Scientist: The target is the bacterial ATP-dependent Clp protease adaptor ClpS: MARGRMDGMTERPEGQTGPRKSGPRVDRPWKVILYNDDVHKFEDVVRQVRKATGFSLLRAMEITYVAHNVGEAVVYEGAFIDCVQVADELRKAGLSARIFG

The starting minibinder is: ESKKERQKLIRKMIKLIKELIKMYPIYFPNDPKRLIKFLEFLIEAAEELKKIADKDQRKELKEIIKFLKKELKEVKKKLQ

Backbone model:
């Protein structure tokens, strides 16, 4: 059932992170895709990816490089609510991001 | 196998850093403070990349870092 605010009327974030990984299949059903754009400079995109994900500098550079050269890159894989948070942070920065599941 | 992919990634990142070095004079013609931040970003990236690079790549990255630190110093002097 939903771990929504309706059942646990609490501000505790624990419900959305779950007690552990998304279970036996480390293959999470959701992904955040970052798309290339011509507006932001490379280092600005890297900074925003790091902010949204907490990833290392080099990991964020790799993701940004792929988006630049391929046109899109997977930024994050995980639970839907986490993907929403990552995508929202990227969109707040003016970047083009979508969630797929 | 993962060593091969790692080396391919490192080479791509070195190439990218070199491309960004060519662009920085164009990026910030009227904003030396942002140029300083950009140079610091490149130095940080090169230092991190050096940690996982092989001997030849580390030598190349050391030269890049030396160049970048010299450029950073010059920009800070002009900001004076």
């Amino acid at each position: 059932m939903a771990r929504g605010r309706m059942d646990g009327m609490t501000e505790r974030p624990e419900g959305q992170t779950g007690p552990r990984k998304s279970g036996p299949r480390v293959d999470r059903p959701w992904k955040v895709i970052l798309y290339n754009d011509d507006v932001h400079k490379f280092e600005d995109v890297v900074r925003q990816v790091r902010k949204a994900t907490g990833f290392s500098l080099l990991r964020a550079m790799e993701i940004t490089y792929v988006a630049h050269n391929v046109g899109e890159a997977v930024v994050y894989e995980g639970a839907f609510i986490d993907c929403v948070q990552v995508a929202d942070e990227l969109r707040k920065a003016g970047l083009s991001a979508r969630i797929f599941g | 196998e993962s060593k091969k992919e790692r080396q391919k990634l490192i080479r791509k990142m070195i190439k990218l850093i070199k491309e960004l070095i060519k662009m920085y004079p164009i990026y910030f013609p009227n904003d030396p403070k942002r140029l300083i931040k950009f140079l610091e970003f490149l130095i940080e990236a090169a230092e991190e990349l050096k940690k996982i690079a092989d001997k030849d790549q580390r030598k190349e990255l050391k030269e890049i870092i030396k160049f970048l630190k010299k450029e950073l110093k010059e920009v800070k002097k002009k900001l004076q």

Colleague: All structures and outcomes here are computed predictions, without experimental confirmation.

Scientist: The first mutant has K12P and E44D. Binder K12 rests against target Y65, while binder E44 forms a salt bridge with target R50 and touches target L57. Is it predicted to strengthen or weaken binding?

Colleague: Neither; predicted binding stays about the same, so the starting design remains the baseline. P12 still meets target Y65, and binder F41 adds contact with target F42. The shorter D44 loses the salt bridge and only grazes target L57, suggesting that bridge is dispensable.

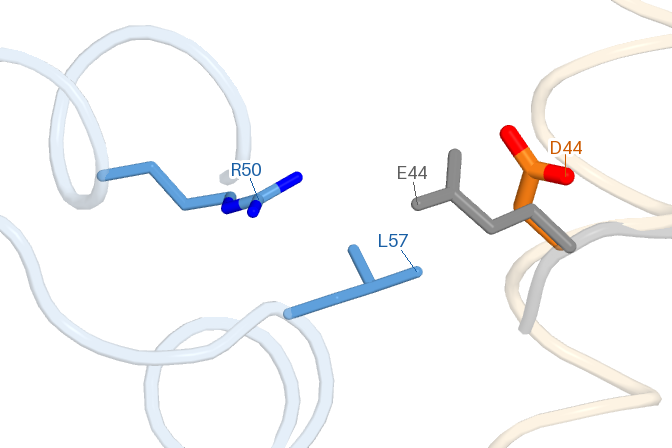
E44D beside target R50 and L57, with the old side chain gray, the new one orange and target residues blue. In every panel, a dashed line is a polar contact in that particular model; the text follows the consensus of the predictions, so the two can differ.

Scientist: Binder Y27 touches target K41, R34 pairs with target D44, and F41 lies against target E43, V46, L57 and M61. True or false: with Y27T, R34H and F41Y, predicted binding falls below the baseline.

Colleague: True, it is predicted to bind less well. The mutant cannot be placed reliably, so contacts offer no explanation. A hydroxyl at position 41 may suit its largely nonpolar surroundings poorly, but any of the edits could be responsible.

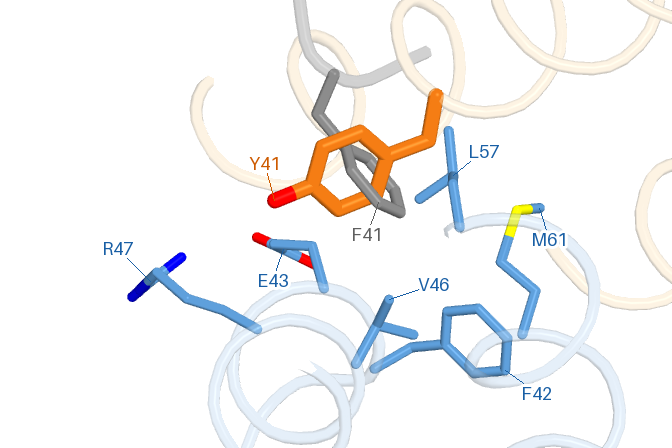
F41Y among target F42, E43, V46, R47, L57 and M61.

Scientist: Binder L20 touches target F42, and F41 sits against the neighbouring patch. Is the binder improved by L20F with F41Y?

Colleague: It appears not; predicted binding worsens, and the pose is again uncertain. Both mutants containing F41Y fare worse, which casts suspicion on it, although the larger F20 could also crowd the interface.

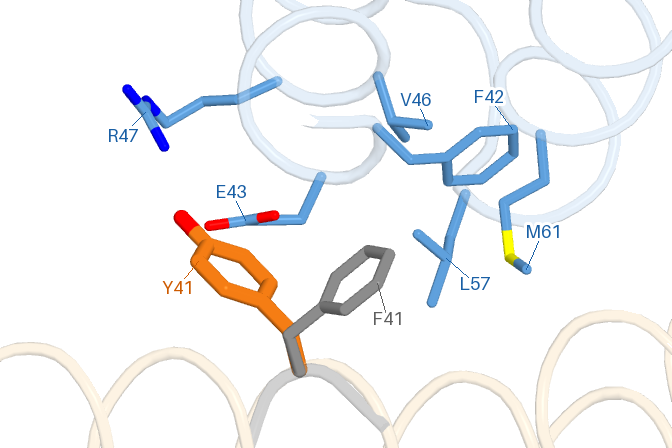
F41Y, laid onto the earlier design's pose, with target F42, E43, V46, L57 and M61.

Scientist: Binder L9 contacts target E62, loop residue F28 brushes target K41 and E43, and F41 covers the patch around target V46. Characterise the binding outcome of L9V, F28Y and F41L.

Colleague: Essentially unchanged binding is predicted, though without a dependable pose, and the baseline stays. Leucine may preserve enough nonpolar character at position 41 to stand in for the ring.

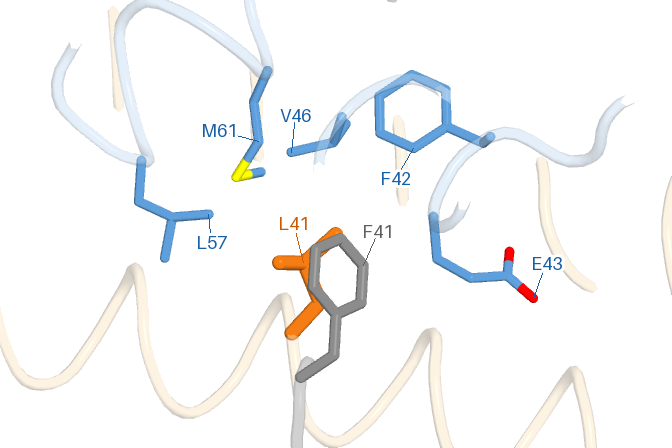
F41L among target F42, E43, V46, L57 and M61.

Scientist: R34H and F41R replace the binder's partner for target D44 and its ring against target V46, L57 and M61. Is this mutant predicted to strengthen or weaken binding?

Colleague: Predicted to weaken it. There is no trustworthy pose to read, but burying a charge against nonpolar side chains is usually costly, and replacing R34 may contribute.

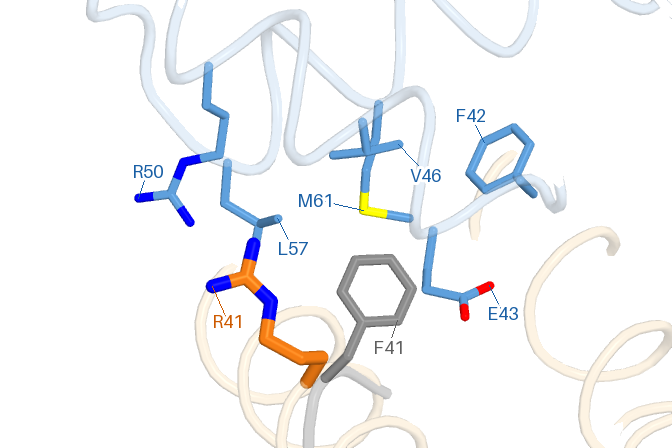
F41R, laid onto the earlier design's pose, with target F42, E43, V46, R50, L57 and M61.

Scientist: On the binder's second helix, A45 touches target M61 and E48 touches target L58. True or false: with A45L and E48W, the binder is no longer expected to bind as well as the baseline.

Colleague: True, it is expected to bind less well. Its placement is unresolved. Both side chains grow, so they may hold the helix away from the target.

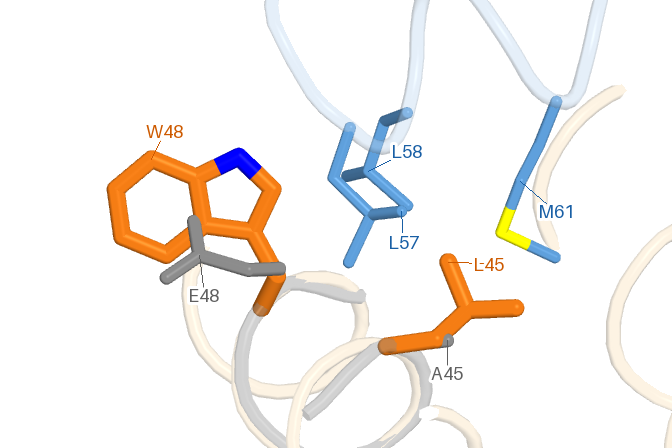
E48W and A45L, laid onto the earlier design's pose, with target L57, L58 and M61.

Scientist: On the binder's first helix, L9 meets target E62, and L16 meets target F42 and Y65. I36, on the second, has no consistent target contact. Is the binder improved by L9F, L16I and I36V?

Colleague: It appears so, by a large predicted margin, and this becomes the baseline. F9 reaches target L58 as well as E62, while I16 keeps only target Y65. Binder K12 gains a salt bridge with target E62, and binder M13 gains target L58. Meanwhile, binder Y27 and F38 lose their packing against target K41 and E43, respectively, and E44 loses its bridge to target R50. The first helix may seat better around target L58, but no single edit can take the credit.

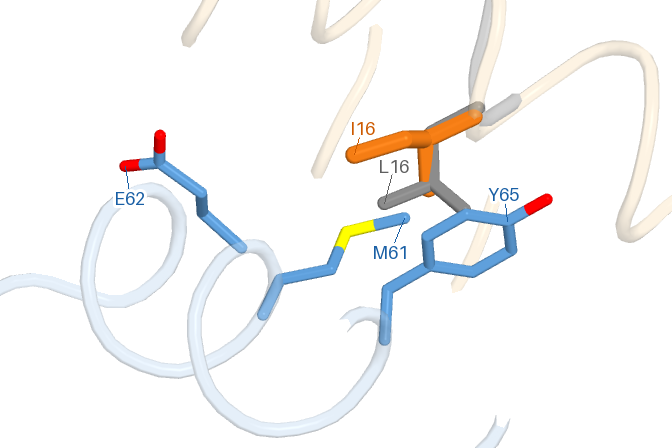
L16I with target M61, E62 and Y65, the old binder laid onto the new pose.

Scientist: In this baseline, binder E19 lies against target Y65. Binder R34 bridges to target E43 but also presses against the positively charged target K41. Characterise the binding outcome of E19D and R34D.

Colleague: Improved binding is predicted, and both edits carry forward. D19 stays against target Y65 and adds a hydrogen bond to it. D34 forms a salt bridge with target K41, turning a likely repulsion into attraction. Either change could explain the gain.

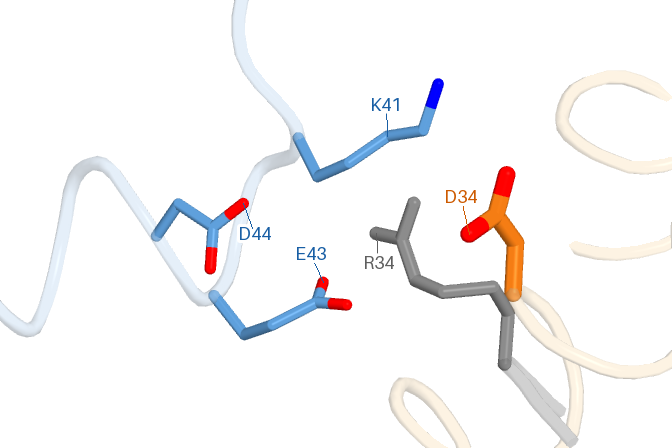
R34D near target K41, E43 and D44.

Scientist: Binder L20 nestles against target F42 and Y65, while binder M23 skims target H68. Are L20A and M23K predicted to strengthen or weaken binding?

Colleague: Predicted to weaken it greatly. A20 has no lasting target contact, and K23 only brushes target N69. Losing leucine's nonpolar bulk against those aromatic rings is the likely cause, though M23K could share the blame.

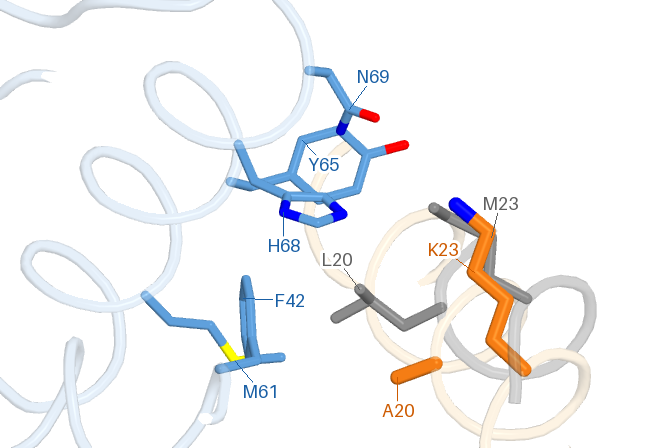
L20A and M23K with target F42, M61, Y65, H68 and N69.

Scientist: Binder L49 touches target L58, while K62, on the binder's third helix, has no stable contact. True or false: with L49A and K62N, predicted binding falls short of the baseline.

Colleague: False; it is predicted to bind better and becomes the baseline. A49 still touches target L58, N62 remains unengaged, and binder I16 and I17 both gain target M61. The smaller residue at position 49 may let the helices settle closer to the target, though its effect is not isolated.

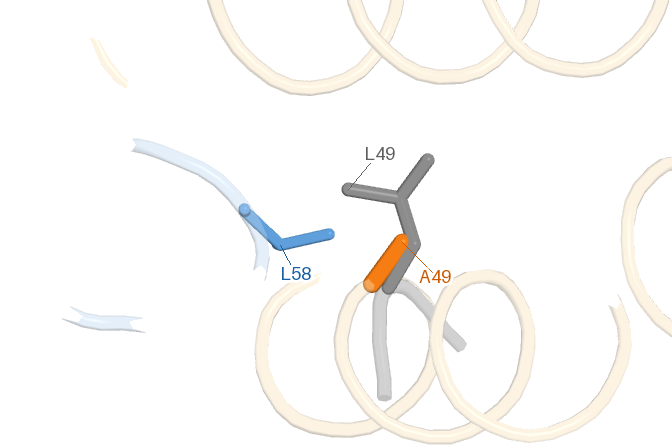
L49A beside target L58.

Scientist: Binder K37 grazes target E43, E44 rests on target L57, and A45 on target M61. Is the binder improved by K37H, E44V and A45F?

Colleague: It appears not; predicted binding worsens sharply. H37 and V44 make only glancing contact with target E43 and L57, respectively. F45 reaches target L58 and M61, but binder M13, I16 and I17 all lose that methionine. The ring may wedge the first helix away, consistent with the setback for the mutant containing A45L. One residue's new contact can come at its neighbours' expense.

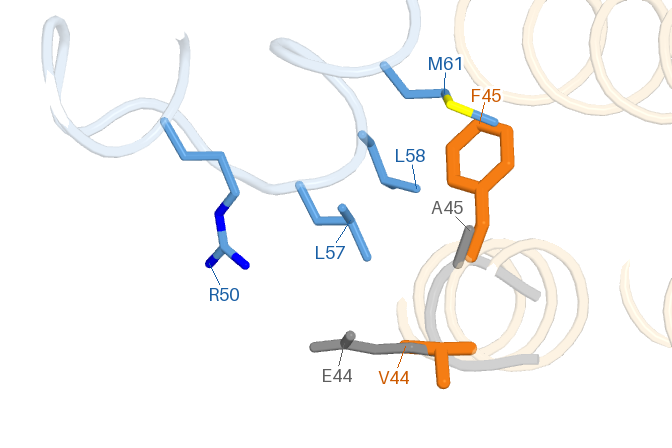
A45F and E44V with target R50, L57, L58 and M61.

Scientist: Binder K15 lightly touches target Y65, and R58, on the binder's third helix, has no regular target partner. Characterise the binding outcome of K15F and R58K.

Colleague: Predicted binding is about unchanged, so neither edit is kept. F15 still only skims target Y65 and K58 stays unengaged, so both probably sit too far out to matter here.

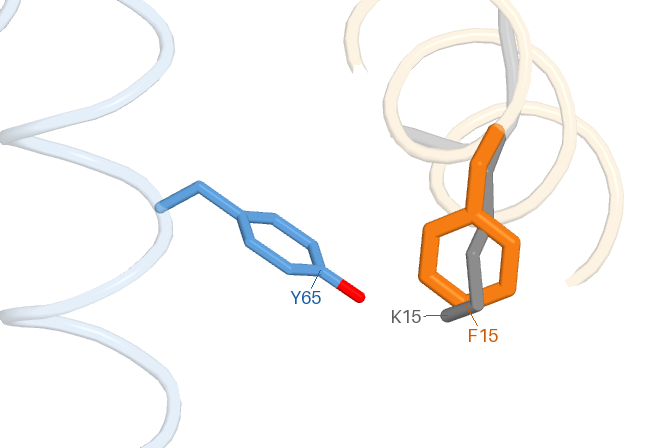
K15F near target Y65.

Scientist: Binder F9 leans on target L58, and binder D19 hydrogen bonds to target Y65. Is the mutant with F9I and D19K predicted to strengthen or weaken binding?

Colleague: Predicted to weaken it substantially. I9 no longer holds any target contact, K19 loses the hydrogen bond and scarcely meets target Y65, and binder I17 loses target M61. The first helix seems to lose support at separate points, whose costs cannot be told apart.

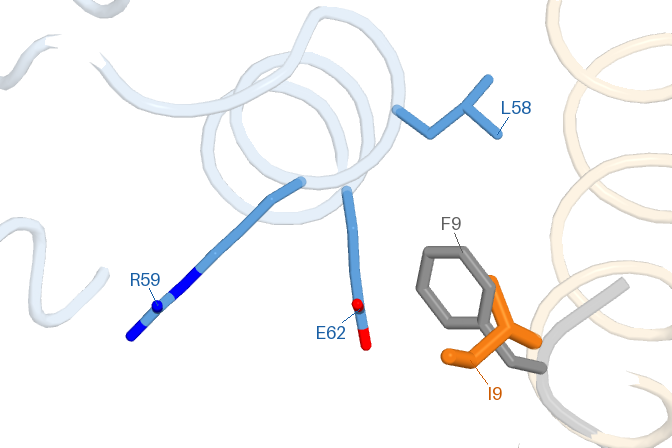
F9I near target L58, R59 and E62.

Scientist: Binder F9 meets target L58, K15 brushes target Y65, and A45 meets target M61. True or false: with F9Y, K15F and A45G, modelled binding is poorer than the baseline's.

Colleague: True, it is modelled to bind less well. Y9 keeps target L58 and adds a hydrogen bond to the backbone of target R59, binder F28 gains target K41, and F15 stays marginal. However, G45 only grazes target L57, L58 and M61. Binder I16 and I17 lose target M61, and binder M13 loses target E62. Glycine may loosen the helix, and the lost packing plausibly outweighs the new bond.

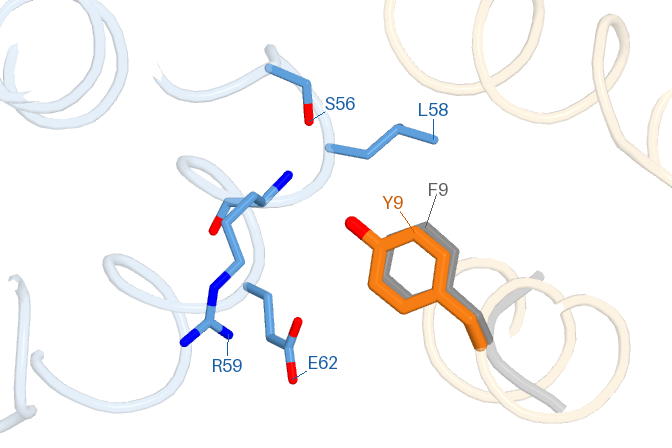
F9Y near target S56, L58, R59 and E62.

Scientist: Binder Y27 now has no persistent contact, F41 touches target F42, E43, V46, L57 and M61, and binder E44 touches target L57. Is the binder improved by Y27S, F41H and E44L?

Colleague: It appears not; predicted binding is far worse, and no reliable arrangement emerges. The cause is uncertain, but every mutant with a more polar residue at position 41 fares worse, whereas the one with leucine holds level.

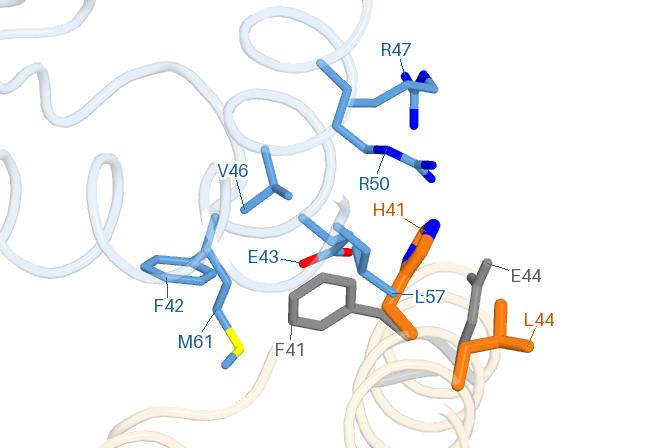
F41H and E44L, laid onto the earlier design's pose, with target F42, E43, V46, R50, L57 and M61.

Scientist: Binder K15 and K37 make faint contact with target Y65 and E43, respectively, and D54, in a binder loop, has no steady partner. Characterise the binding outcome of K15F, K37G and D54N.

Colleague: Improved binding is predicted, making this the baseline. The edited residues engage the target no more than before, but the backbone of binder F38 gains a hydrogen bond to target E43. Removing the adjacent lysine side chain may give that glutamate room to approach. K15F brings no evident gain in the earlier mutants, which points tentatively to the other edits.

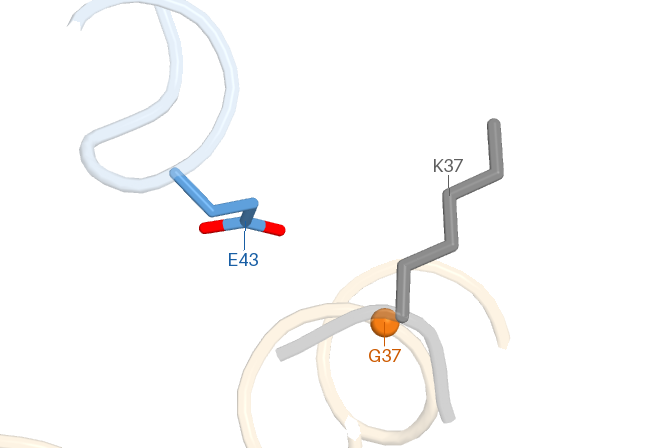
K37G beside target E43.

Scientist: S2, K4 and L79 lie near the binder's ends, without sustained target contacts. Are S2T, K4A and L79I predicted to strengthen or weaken binding?

Colleague: Neither; predicted binding stays about the same, and the baseline stands. The replacements do not engage the target either, which probably explains it.

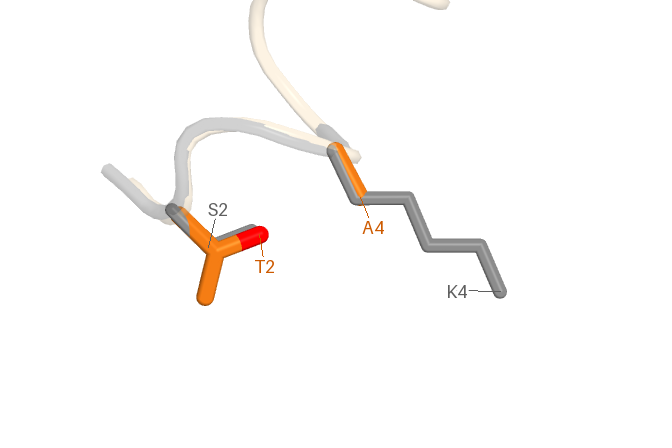
S2T and K4A, with no target residue close enough to be drawn.

Scientist: Binder K12 lies against target E62 and forms a salt bridge with it, while binder I26 has no consistent contact. True or false: with K12V and I26G, predicted binding drops below the baseline.

Colleague: False; it is predicted to bind about as well, and the baseline is retained. V12 merely brushes target E62, and G26 remains unengaged. The lost bridge apparently contributes little, perhaps because water competes for those charges.

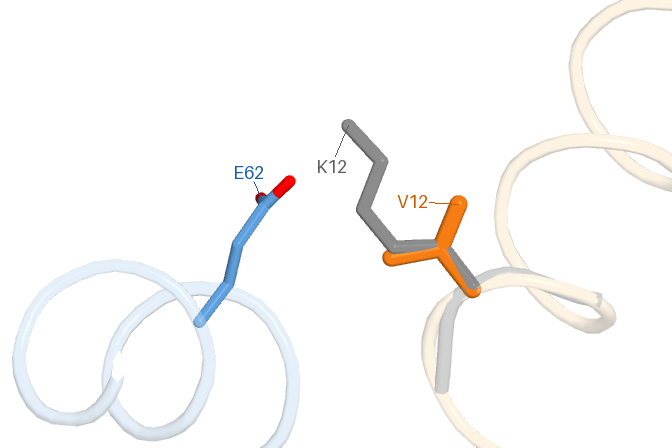
K12V beside target E62.

Scientist: Which design is best overall?

Colleague: The one carrying L9F, K15F, L16I, E19D, R34D, I36V, K37G, L49A, D54N and K62N. It has a confidently modelled interface and is predicted to bind far better than the start: ESKKERQKFIRKMIFIIKDLIKMYPIYFPNDPKDLVGFLEFLIEAAEEAKKIANKDQRKELNEIIKFLKKELKEVKKKLQ

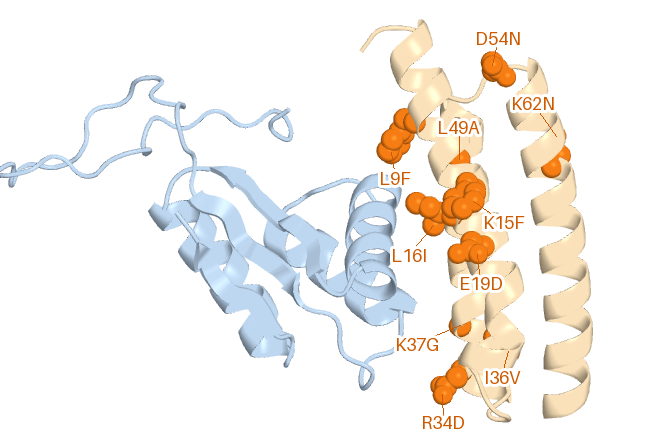
The whole final complex, with the target pale blue, the binder pale orange and side chains that differ from the start as orange spheres.

Scientist: What does this target want from a binder?

Colleague: The predictions favor nonpolar coverage of target F42, V46, L57, L58, M61 and Y65. The binder's first helix supplies F9, M13, I16, I17 and L20. Its second supplies F41, with E44 and E48 resting against target L57 and L58. Alanine appears to suit binder positions 45 and 49, leaving room for the first helix to reach target M61.

Around that patch, they favor well-placed polar partners: binder D19 for target Y65, D34 for target K41, and the F38 backbone, beside G37, for target E43. Binder Y27 also hydrogen bonds to target H68 in the final model, though its worth is unclear, while the salt bridges to target R50 and E62 seem optional.

Because the edits come in groups, these preferences are inferences. On the binder, the predictions favor avoiding polar or charged residues at 41, bulk or glycine at 45, lysine at 19, and smaller side chains in place of F9 and L20.